# Side-chain substitutions in an antibody Fv modelled against glycerol dehydratase

An arginine in a surface loop marks the site studied here on glycerol dehydratase from Bacillota. Several heavy-chain residues of the starting antibody Fv gather around it, while the light chain covers a neighbouring, largely hydrophobic patch. All structures and binding outcomes are predictions, with no measured affinity behind them.

Target, possibly a single domain of the enzyme: MIIKKPSIFIYTNEPDSAALKETCAGIEEEGLFFELKEMEKSALDELAWHAANDSMLGSGIGIRGNHIALQMRGLDKGYNIQSYQNPTKEQCRKLGANSARAIKKLAFKE

Starting Fv: VH: DVQLQESGPGLVKPSQSLSLTCTVTGYSITSYGLYNWIRQFPGNKLEWMGYIESKGIIAYNPSLKSRISITRDTSKNQFFLQLNSVTTEDTATYYCAILQTKDQYWGQGTLVTVSA VL: DIVLTQSPTIMSVSPGEKVTLTCSASSSVMKVLLYWYQQKPGSSPKVWIYSASKLASGVPARFSGSGSGTSYSLTISSMEAEDAASYFCLQRGPFSNTFGGGTKLELK

The two are predicted to dock like this:
Amino acid sequence: MIIKKPSIFIYTNEPDSAALKETCAGIEEEGLFFELKEMEKSALDELAWHAANDSMLGSGIGIRGNHIALQMRGLDKGYNIQSYQNPTKEQCRKLGANSARAIKKLAFKE
Amino acid sequence: DVQLQESGPGLVKPSQSLSLTCTVTGYSITSYGLYNWIRQFPGNKLEWMGYIESKGIIAYNPSLKSRISITRDTSKNQFFLQLNSVTTEDTATYYCAILQTKDQYWGQGTLVTVSA
Amino acid sequence: DIVLTQSPTIMSVSPGEKVTLTCSASSSVMKVLLYWYQQKPGSSPKVWIYSASKLASGVPARFSGSGSGTSYSLTISSMEAEDAASYFCLQRGPFSNTFGGGTKLELK
Repeated sequence: MIIKKPSIFIYTNEPDSAALKETCAGIEEEGLFFELKEMEKSALDELAWHAANDSMLGSGIGIRGNHIALQMRGLDKGYNIQSYQNPTKEQCRKLGANSARAIKKLAFKE
Repeated sequence: DVQLQESGPGLVKPSQSLSLTCTVTGYSITSYGLYNWIRQFPGNKLEWMGYIESKGIIAYNPSLKSRISITRDTSKNQFFLQLNSVTTEDTATYYCAILQTKDQYWGQGTLVTVSA
Repeated sequence: DIVLTQSPTIMSVSPGEKVTLTCSASSSVMKVLLYWYQQKPGSSPKVWIYSASKLASGVPARFSGSGSGTSYSLTISSMEAEDAASYFCLQRGPFSNTFGGGTKLELK
């Protein structure tokens, strides 16, 4: 019997591999599950918004090339919690962690 | 124009259930948004009770989770609150609201008194 | 759970004076998740400031919002009679939303 775990969604379009790796590591560090989906070409704000709104957890991340954004259910497109262009590995790690910390009601990492 | 109207009994006896309807006009409840119930106690304190969102995903205030149910009927463009096992401490003005980032729509509120 | 603390509970201010209302959070909140509401007697709350600092439609320019982390403020540069109301802060989350206890602003 297969039981699906609620997951943070990461929607990608041609993501930088280091950015994706560090983002996933940030989520794992906080102890939550994530699901990845490569999407057809879409704007960063679309990826992030749909990831958050498709997730049962209401937390989602968009990655397009070297652009990354964290989104939450109930915010309009473009009103991202955090976003970076050309993020450092540390910024990707923190943004990933923050996607989980929003659900856990913990302080965000800056 | 978007309008929300709360309706339901204004008086409920302790241990019974409180049931309210929010009727929405000018906006489909299948459109993007969070469809919330919020109450305001005597003394003005506000409490978010929960929402149902446009795809049917539900969130409840943890303090109410054992007693609350939020449902909807998309064909009537209505969403509902049921609060079980009420006490006099549940006496409040109950609001329904559509909450987005910048655009928010609130009903006028309906007073529900819980009294023997 | 995040607790939002607003004090004082009641503030009396003379016309023309600067008003600063505060909202303290028990843990850090992102600006995009922090809201202010105005409520007058007999009316439902109205969103006044969203994303910590952005004015809702129709809000007079004398209002401003600021802050980050655990400390947020709503400021009125010069008190007007119509500004007398209760003000609430709110933080949003995907499965939990918390209102502050409110500050009643009265005109002296």

The prefixes H: and L: denote the binder's heavy and light chains, and unprefixed residues, such as that arginine, R73, belong to the target. Numbering is sequential along each chain and follows no antibody scheme. Each variant is built on and compared with the reference, the best design so far.

## L:V32L

L:V32, in CDR-L1, packs against Y79 and I81. With leucine here, the variant is inferior by the score. Leucine keeps I81 but not Y79, and framework residue L:Y50 also loses Y79, although L:P94 gains I103. The longer side chain probably disturbs the fit around the target's tyrosine.

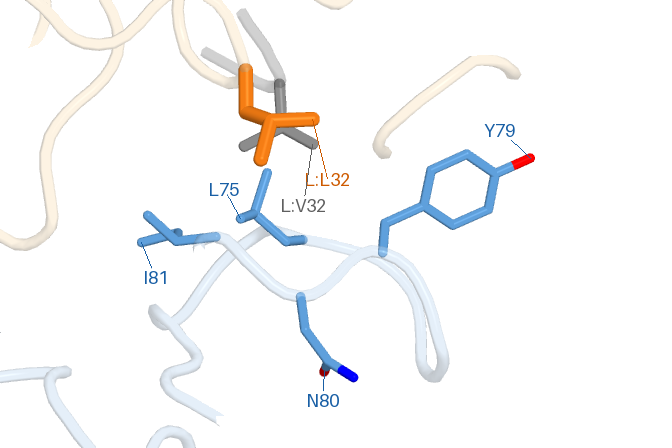
L:V32L beside L75, Y79, N80 and I81, with the old side chain in gray, the new one in orange and target residues in blue. Dashes in these pictures mark polar contacts in a single prediction; some don't hold up in repeat predictions, and the text doesn't count them.

## H:K55W

In CDR-H2, H:K55 forms a salt bridge with the helical residue D54. The model finds the tryptophan variant far less likely to bind. It yields no reliable placement for the new residue, so the explanation is tentative: a bulky, neutral ring cannot replace the charge pairing.

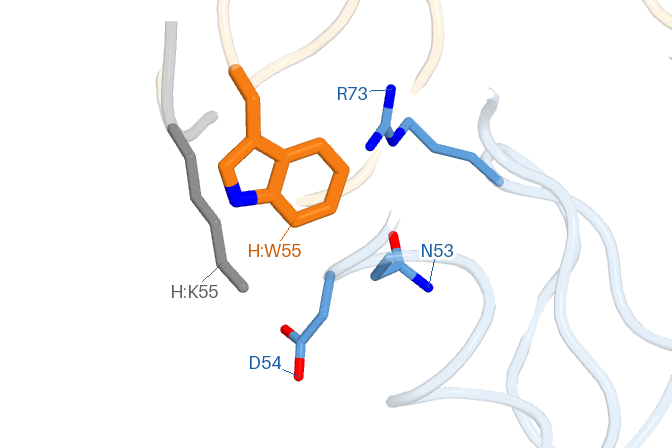
H:K55W with N53, D54 and R73.

## H:K102I

H:K102, in CDR-H3, only grazes D76 and Y79. Isoleucine makes the design far inferior by the score. It packs on Y79, and H:Y32 gains D76, but L:V32 and L:Y50 both lose Y79 and L:L33 loses F108. A branched hydrophobe here appears to make its own contact at the expense of the light chain's.

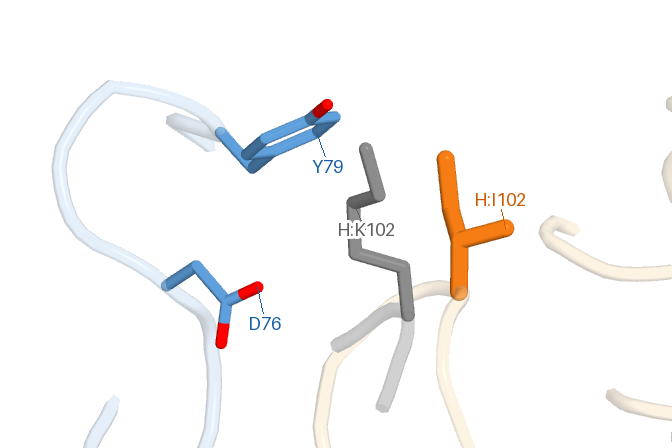
H:K102I with D76 and Y79.

## H:Y51W

H:Y51, in CDR-H2, hydrogen-bonds to R73. By the model, the tryptophan variant is more likely to bind, and it becomes the reference. Packing against R73 replaces the hydrogen bond, while H:Y32 gains N53 and L:P94 gains I103. The broad indole face plausibly suits arginine's flat, charged end better than a single hydroxyl contact does.

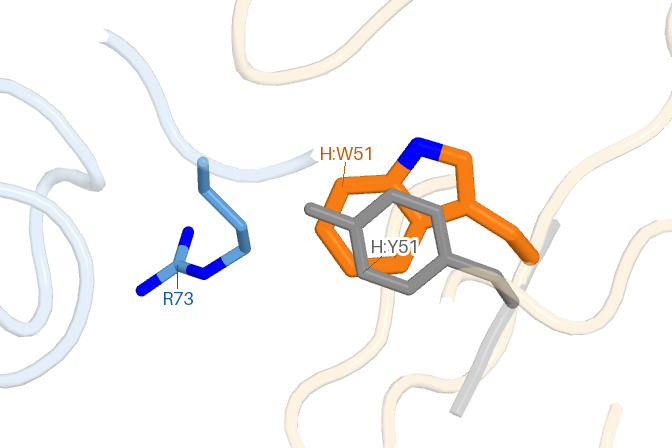
H:Y51W with R73.

## H:K102R

This substitution keeps the positive charge of H:K102, which lies at the fringe of D76 and Y79. The score is essentially unchanged, and the reference stays. Arginine makes the same marginal contacts, suggesting that one long, flexible cation serves as well as another here.

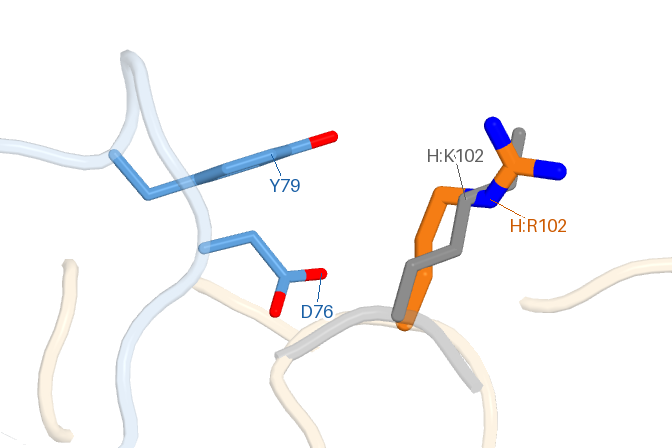
H:K102R with D76 and Y79.

## H:L99V + L:R92F

H:L99, in CDR-H3, brushes G74, while L:R92, in CDR-L3, hydrogen-bonds to that glycine's backbone. Together the substitutions are inferior by the score. Valine has no consistent target contact, and phenylalanine packs on G74 and L75 without the hydrogen bond. H:Y32 trades packing on N53 and G74 for a bond to D76, and L:S96 meets K105 as L:D1 loses its salt bridge there. Loss of the backbone bond may matter, but neither substitution is tested alone.

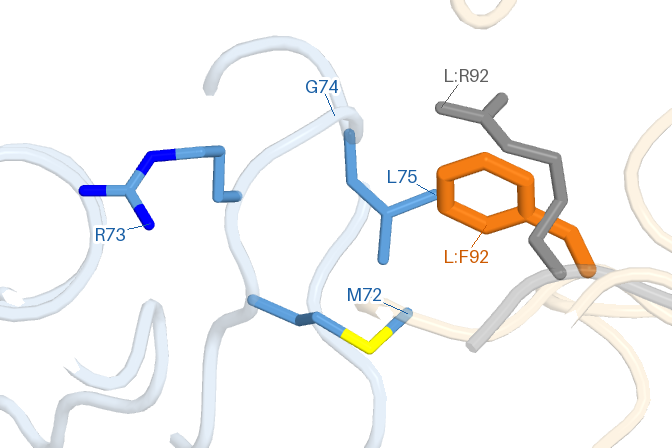
L:R92F with M72, R73, G74 and L75.

## L:S51R

The small L:S51, in CDR-L2, makes only glancing contact with Y79. Arginine leaves the design less likely to bind, by the model. It packs on Y79 and hydrogen-bonds to the N80 backbone, yet L:V32 loses L75, and both H:Y32 and H:K55 lose contacts with N53. Added bulk at this edge may shift the whole Fv.

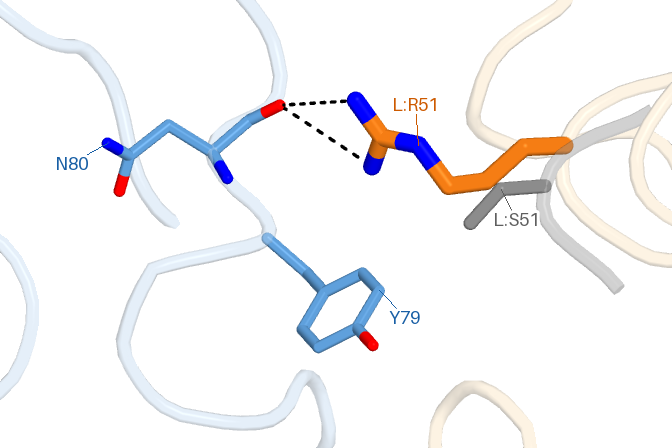
L:S51R with Y79 and N80.

## H:K102E

Here the charge of H:K102, barely in reach of D76 and Y79, is reversed. The variant is level with the reference by the score and is not carried forward. Glutamate adds a hydrogen bond to Y79 without evident benefit. Since lysine, arginine and glutamate fare alike and isoleucine does not, a flexible polar side chain seems to matter more than the sign of its charge.

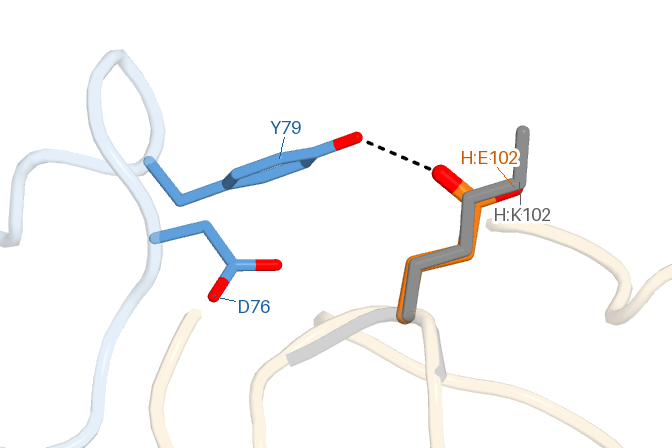
H:K102E with D76 and Y79.

## H:I57A

In the current reference, H:I57 of CDR-H2 rests only lightly against M56 and R73. Shortening it to alanine leaves the predicted likelihood of binding about the same, so the reference stands. Alanine still skims R73, although H:K55 loses its bond to the N53 backbone and L:D1 its salt bridge with K105. These contacts and the isoleucine's bulk apparently contribute little.

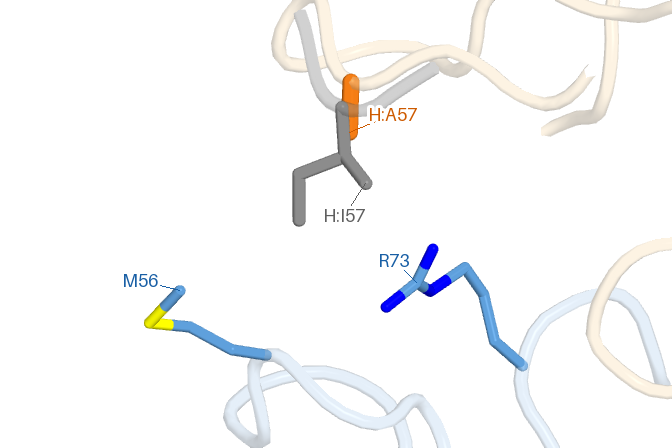
H:I57A with M56 and R73.

## L:V32Y

L:V32 now packs on L75, Y79 and I81. By the score, tyrosine is inferior at this position. It holds I81 and reaches N80 but gives up L75 and Y79, as though the ring were too large for the space that valine fills.

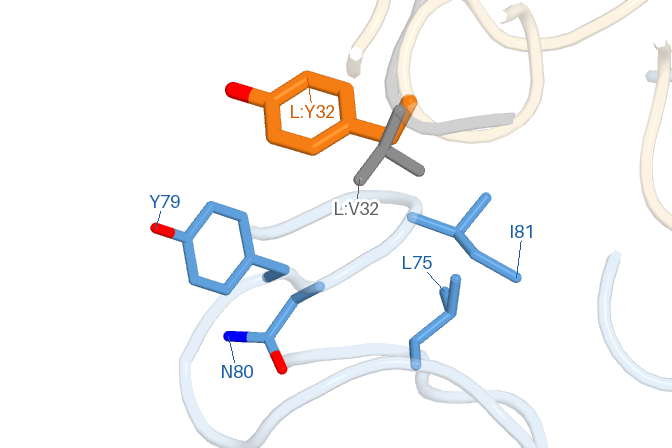
L:V32Y with L75, Y79, N80 and I81.

## H:L34G + H:W51F

H:L34, in CDR-H1, packs on R73 and G74, and H:W51 also lies against R73. The double variant is far less likely to bind, by the model. Neither glycine nor phenylalanine keeps a steady hold on the target, H:Y32 loses N53, and the I103 contact passes from L:P94 to L:F95. Shrinking both residues presumably strips away much of the packing around R73, though their separate shares are unknown.

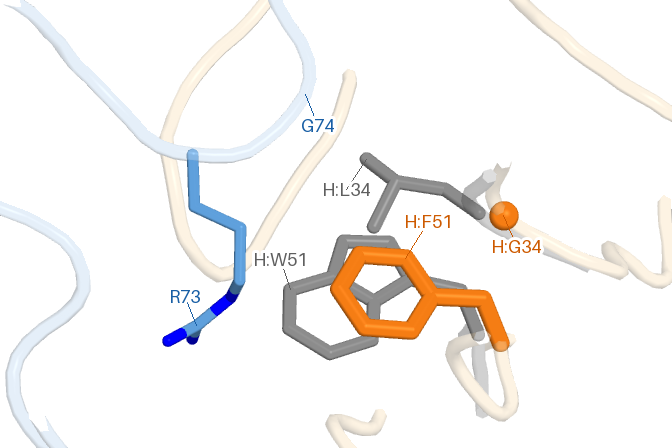
H:L34G + H:W51F with R73 and G74.

## H:L34I

H:L34, which packs on R73 and G74, is exchanged for its isomer. The score hardly moves, and leucine is retained. Isoleucine makes the same contacts, which suggests that the position tolerates different branching when hydrophobic volume is preserved.

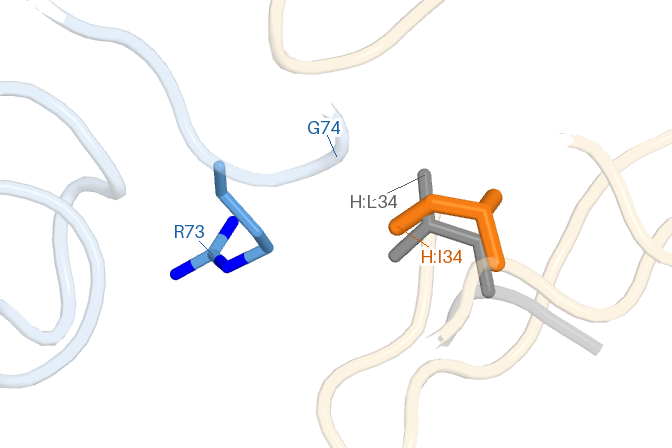
H:L34I with R73 and G74.

## H:Y32L + L:R92N

H:Y32, in CDR-H1, packs on W49, N53, G74 and L75 and hydrogen-bonds to the backbone of the last two. L:R92 also bonds to the G74 backbone. This pair of substitutions is far inferior by the score. Leucine retains only W49, and asparagine merely brushes M72 and L75. Both chains thus lose their hydrogen bonds to this stretch of backbone, a likely cause that cannot be pinned on either substitution alone.

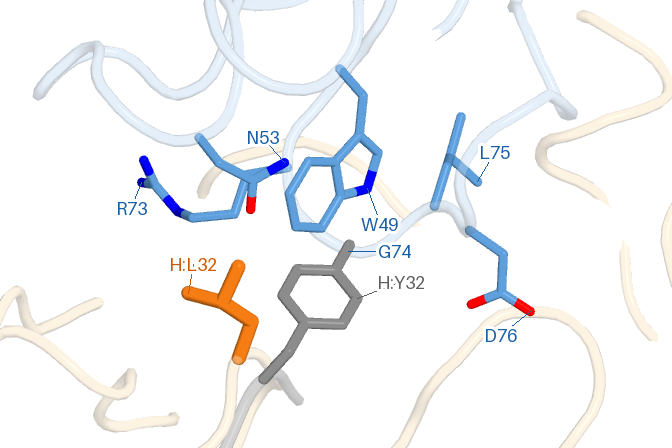
H:Y32L with W49, N53, R73, G74, L75 and D76.

## L:V32I

Isoleucine adds a single carbon to L:V32, which contacts L75, Y79 and I81. The model rates the variant less likely to bind. Y79 and I81 remain in contact, while L75 is lost. Leucine, tyrosine and isoleucine keep different contacts but are all larger than valine, so a tight limit on size is the simplest inference.

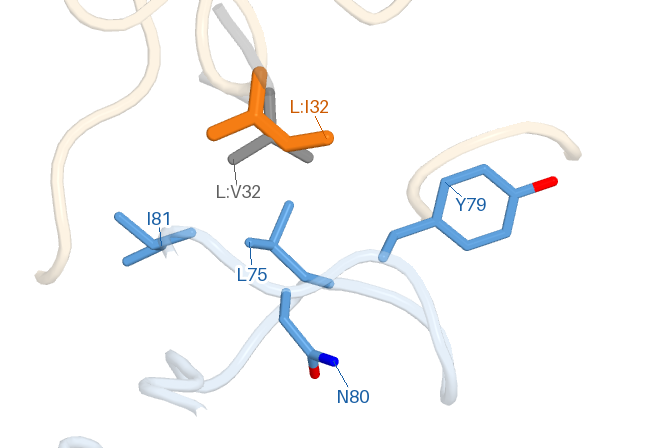
L:V32I with L75, Y79, N80 and I81.

## L:S51Y

An aromatic ring replaces L:S51, which scarcely reaches Y79. The result is far inferior by the score. The new tyrosine packs on Y79 and bonds to its backbone, but L:V32 loses L75 and Y79, and L:Y50 loses Y79. As with arginine, a large residue here seems to displace more useful contacts than it supplies.

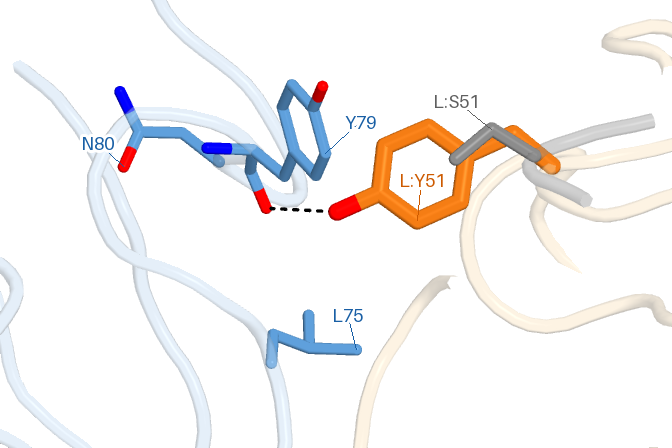
L:S51Y with L75, Y79 and N80.

## H:Q100R

H:Q100, in CDR-H3, makes only faint contact with G74 and D76. The arginine variant is superior by the score and becomes the reference, retaining H:Y51W. Arginine packs on D76 and forms a salt bridge with it, and H:Y32 gains hydrogen bonds to W49 and N53. Pairing the acidic loop residue with a long cation probably outweighs the accompanying loss of L75 packing by L:V32 and L:L33.

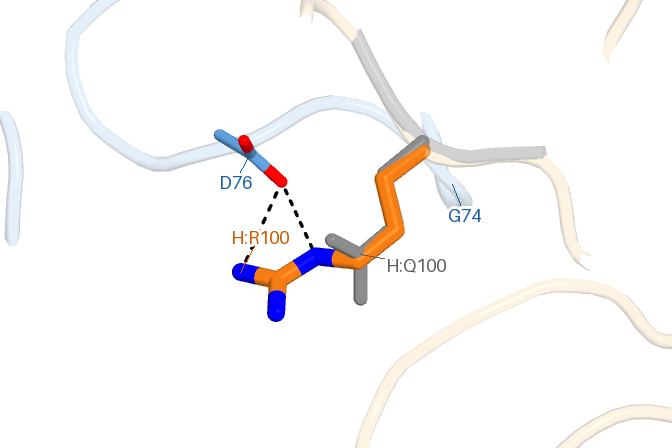
H:Q100R with G74 and D76.

## H:E53D + L:F95L

In this reference H:E53, in CDR-H2, is only loosely in touch with R73, while L:F95, in CDR-L3, packs on M56 and L57. By the model, the double variant is more likely to bind, and both substitutions are kept. Aspartate packs on R73 and forms a salt bridge with it, whereas leucine just grazes M56, L57 and I103. L:P94 gains G58, and L:M30 loses Q82. The shorter acid may place its charge better, and the smaller hydrophobe may let CDR-L3 settle, but the two effects are not separated.

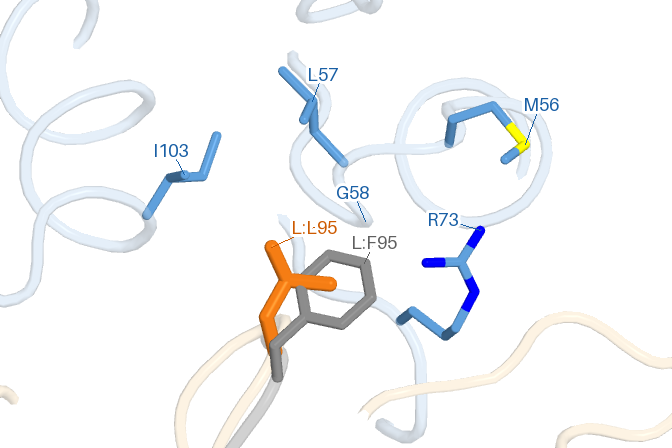
L:F95L with M56, L57, G58, R73 and I103.

## The final design

The best design overall carries H:Y51W + H:E53D + H:Q100R + L:F95L. It is far superior to the starting Fv by the score, and its interface is predicted with confidence.

Final Fv: VH: DVQLQESGPGLVKPSQSLSLTCTVTGYSITSYGLYNWIRQFPGNKLEWMGWIDSKGIIAYNPSLKSRISITRDTSKNQFFLQLNSVTTEDTATYYCAILRTKDQYWGQGTLVTVSA VL: DIVLTQSPTIMSVSPGEKVTLTCSASSSVMKVLLYWYQQKPGSSPKVWIYSASKLASGVPARFSGSGSGTSYSLTISSMEAEDAASYFCLQRGPLSNTFGGGTKLELK

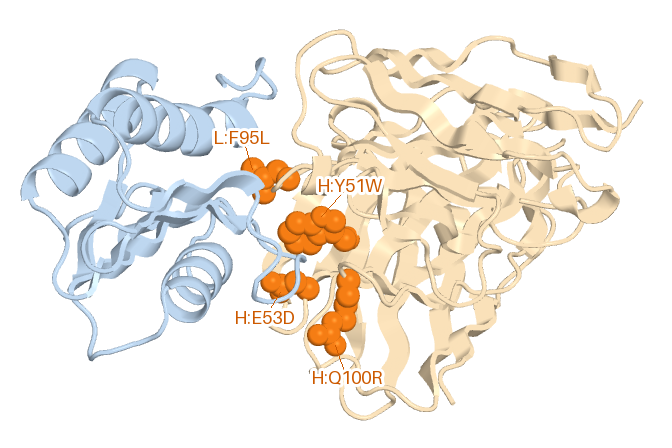
The whole final complex, with the target in pale blue, the binder in pale orange and side chains that differ from the start as orange spheres.

## What the target wants from a binder

The predictions favor a binder organized around the loop from R73 to D76. R73 is best enclosed by tryptophan at H:51 and leucine or isoleucine at H:34, with aspartate at H:53 supplying a countercharge, although that aspartate is tested only alongside L:F95L. Arginine at H:100 pairs with D76, and lysine at H:55 with D54. H:Y32 and L:R92 hydrogen-bond to the loop's backbone and appear worth keeping, on the evidence of double variants.

On the light-chain side, the modelled interface is mainly hydrophobic. L:M30, L:V32 and L:L33 together cover M72, I81 and F108, L:Y50 meets Y79, and L:P94 lies against G58, M72, A102 and I103. Valine is preferred at L:32 and the small serine at L:51. Elsewhere there is some freedom: H:57 tolerates alanine, and H:102 accepts a flexible side chain of either charge.

The model disfavors added bulk at L:32 or L:51, isoleucine at H:102, tryptophan at H:55, and paired substitutions that strip the packing from R73 or the hydrogen bonds from the G74 backbone. Near Y79 especially, a new contact is no assurance of better predicted binding, because it can come at the cost of those its neighbours already make.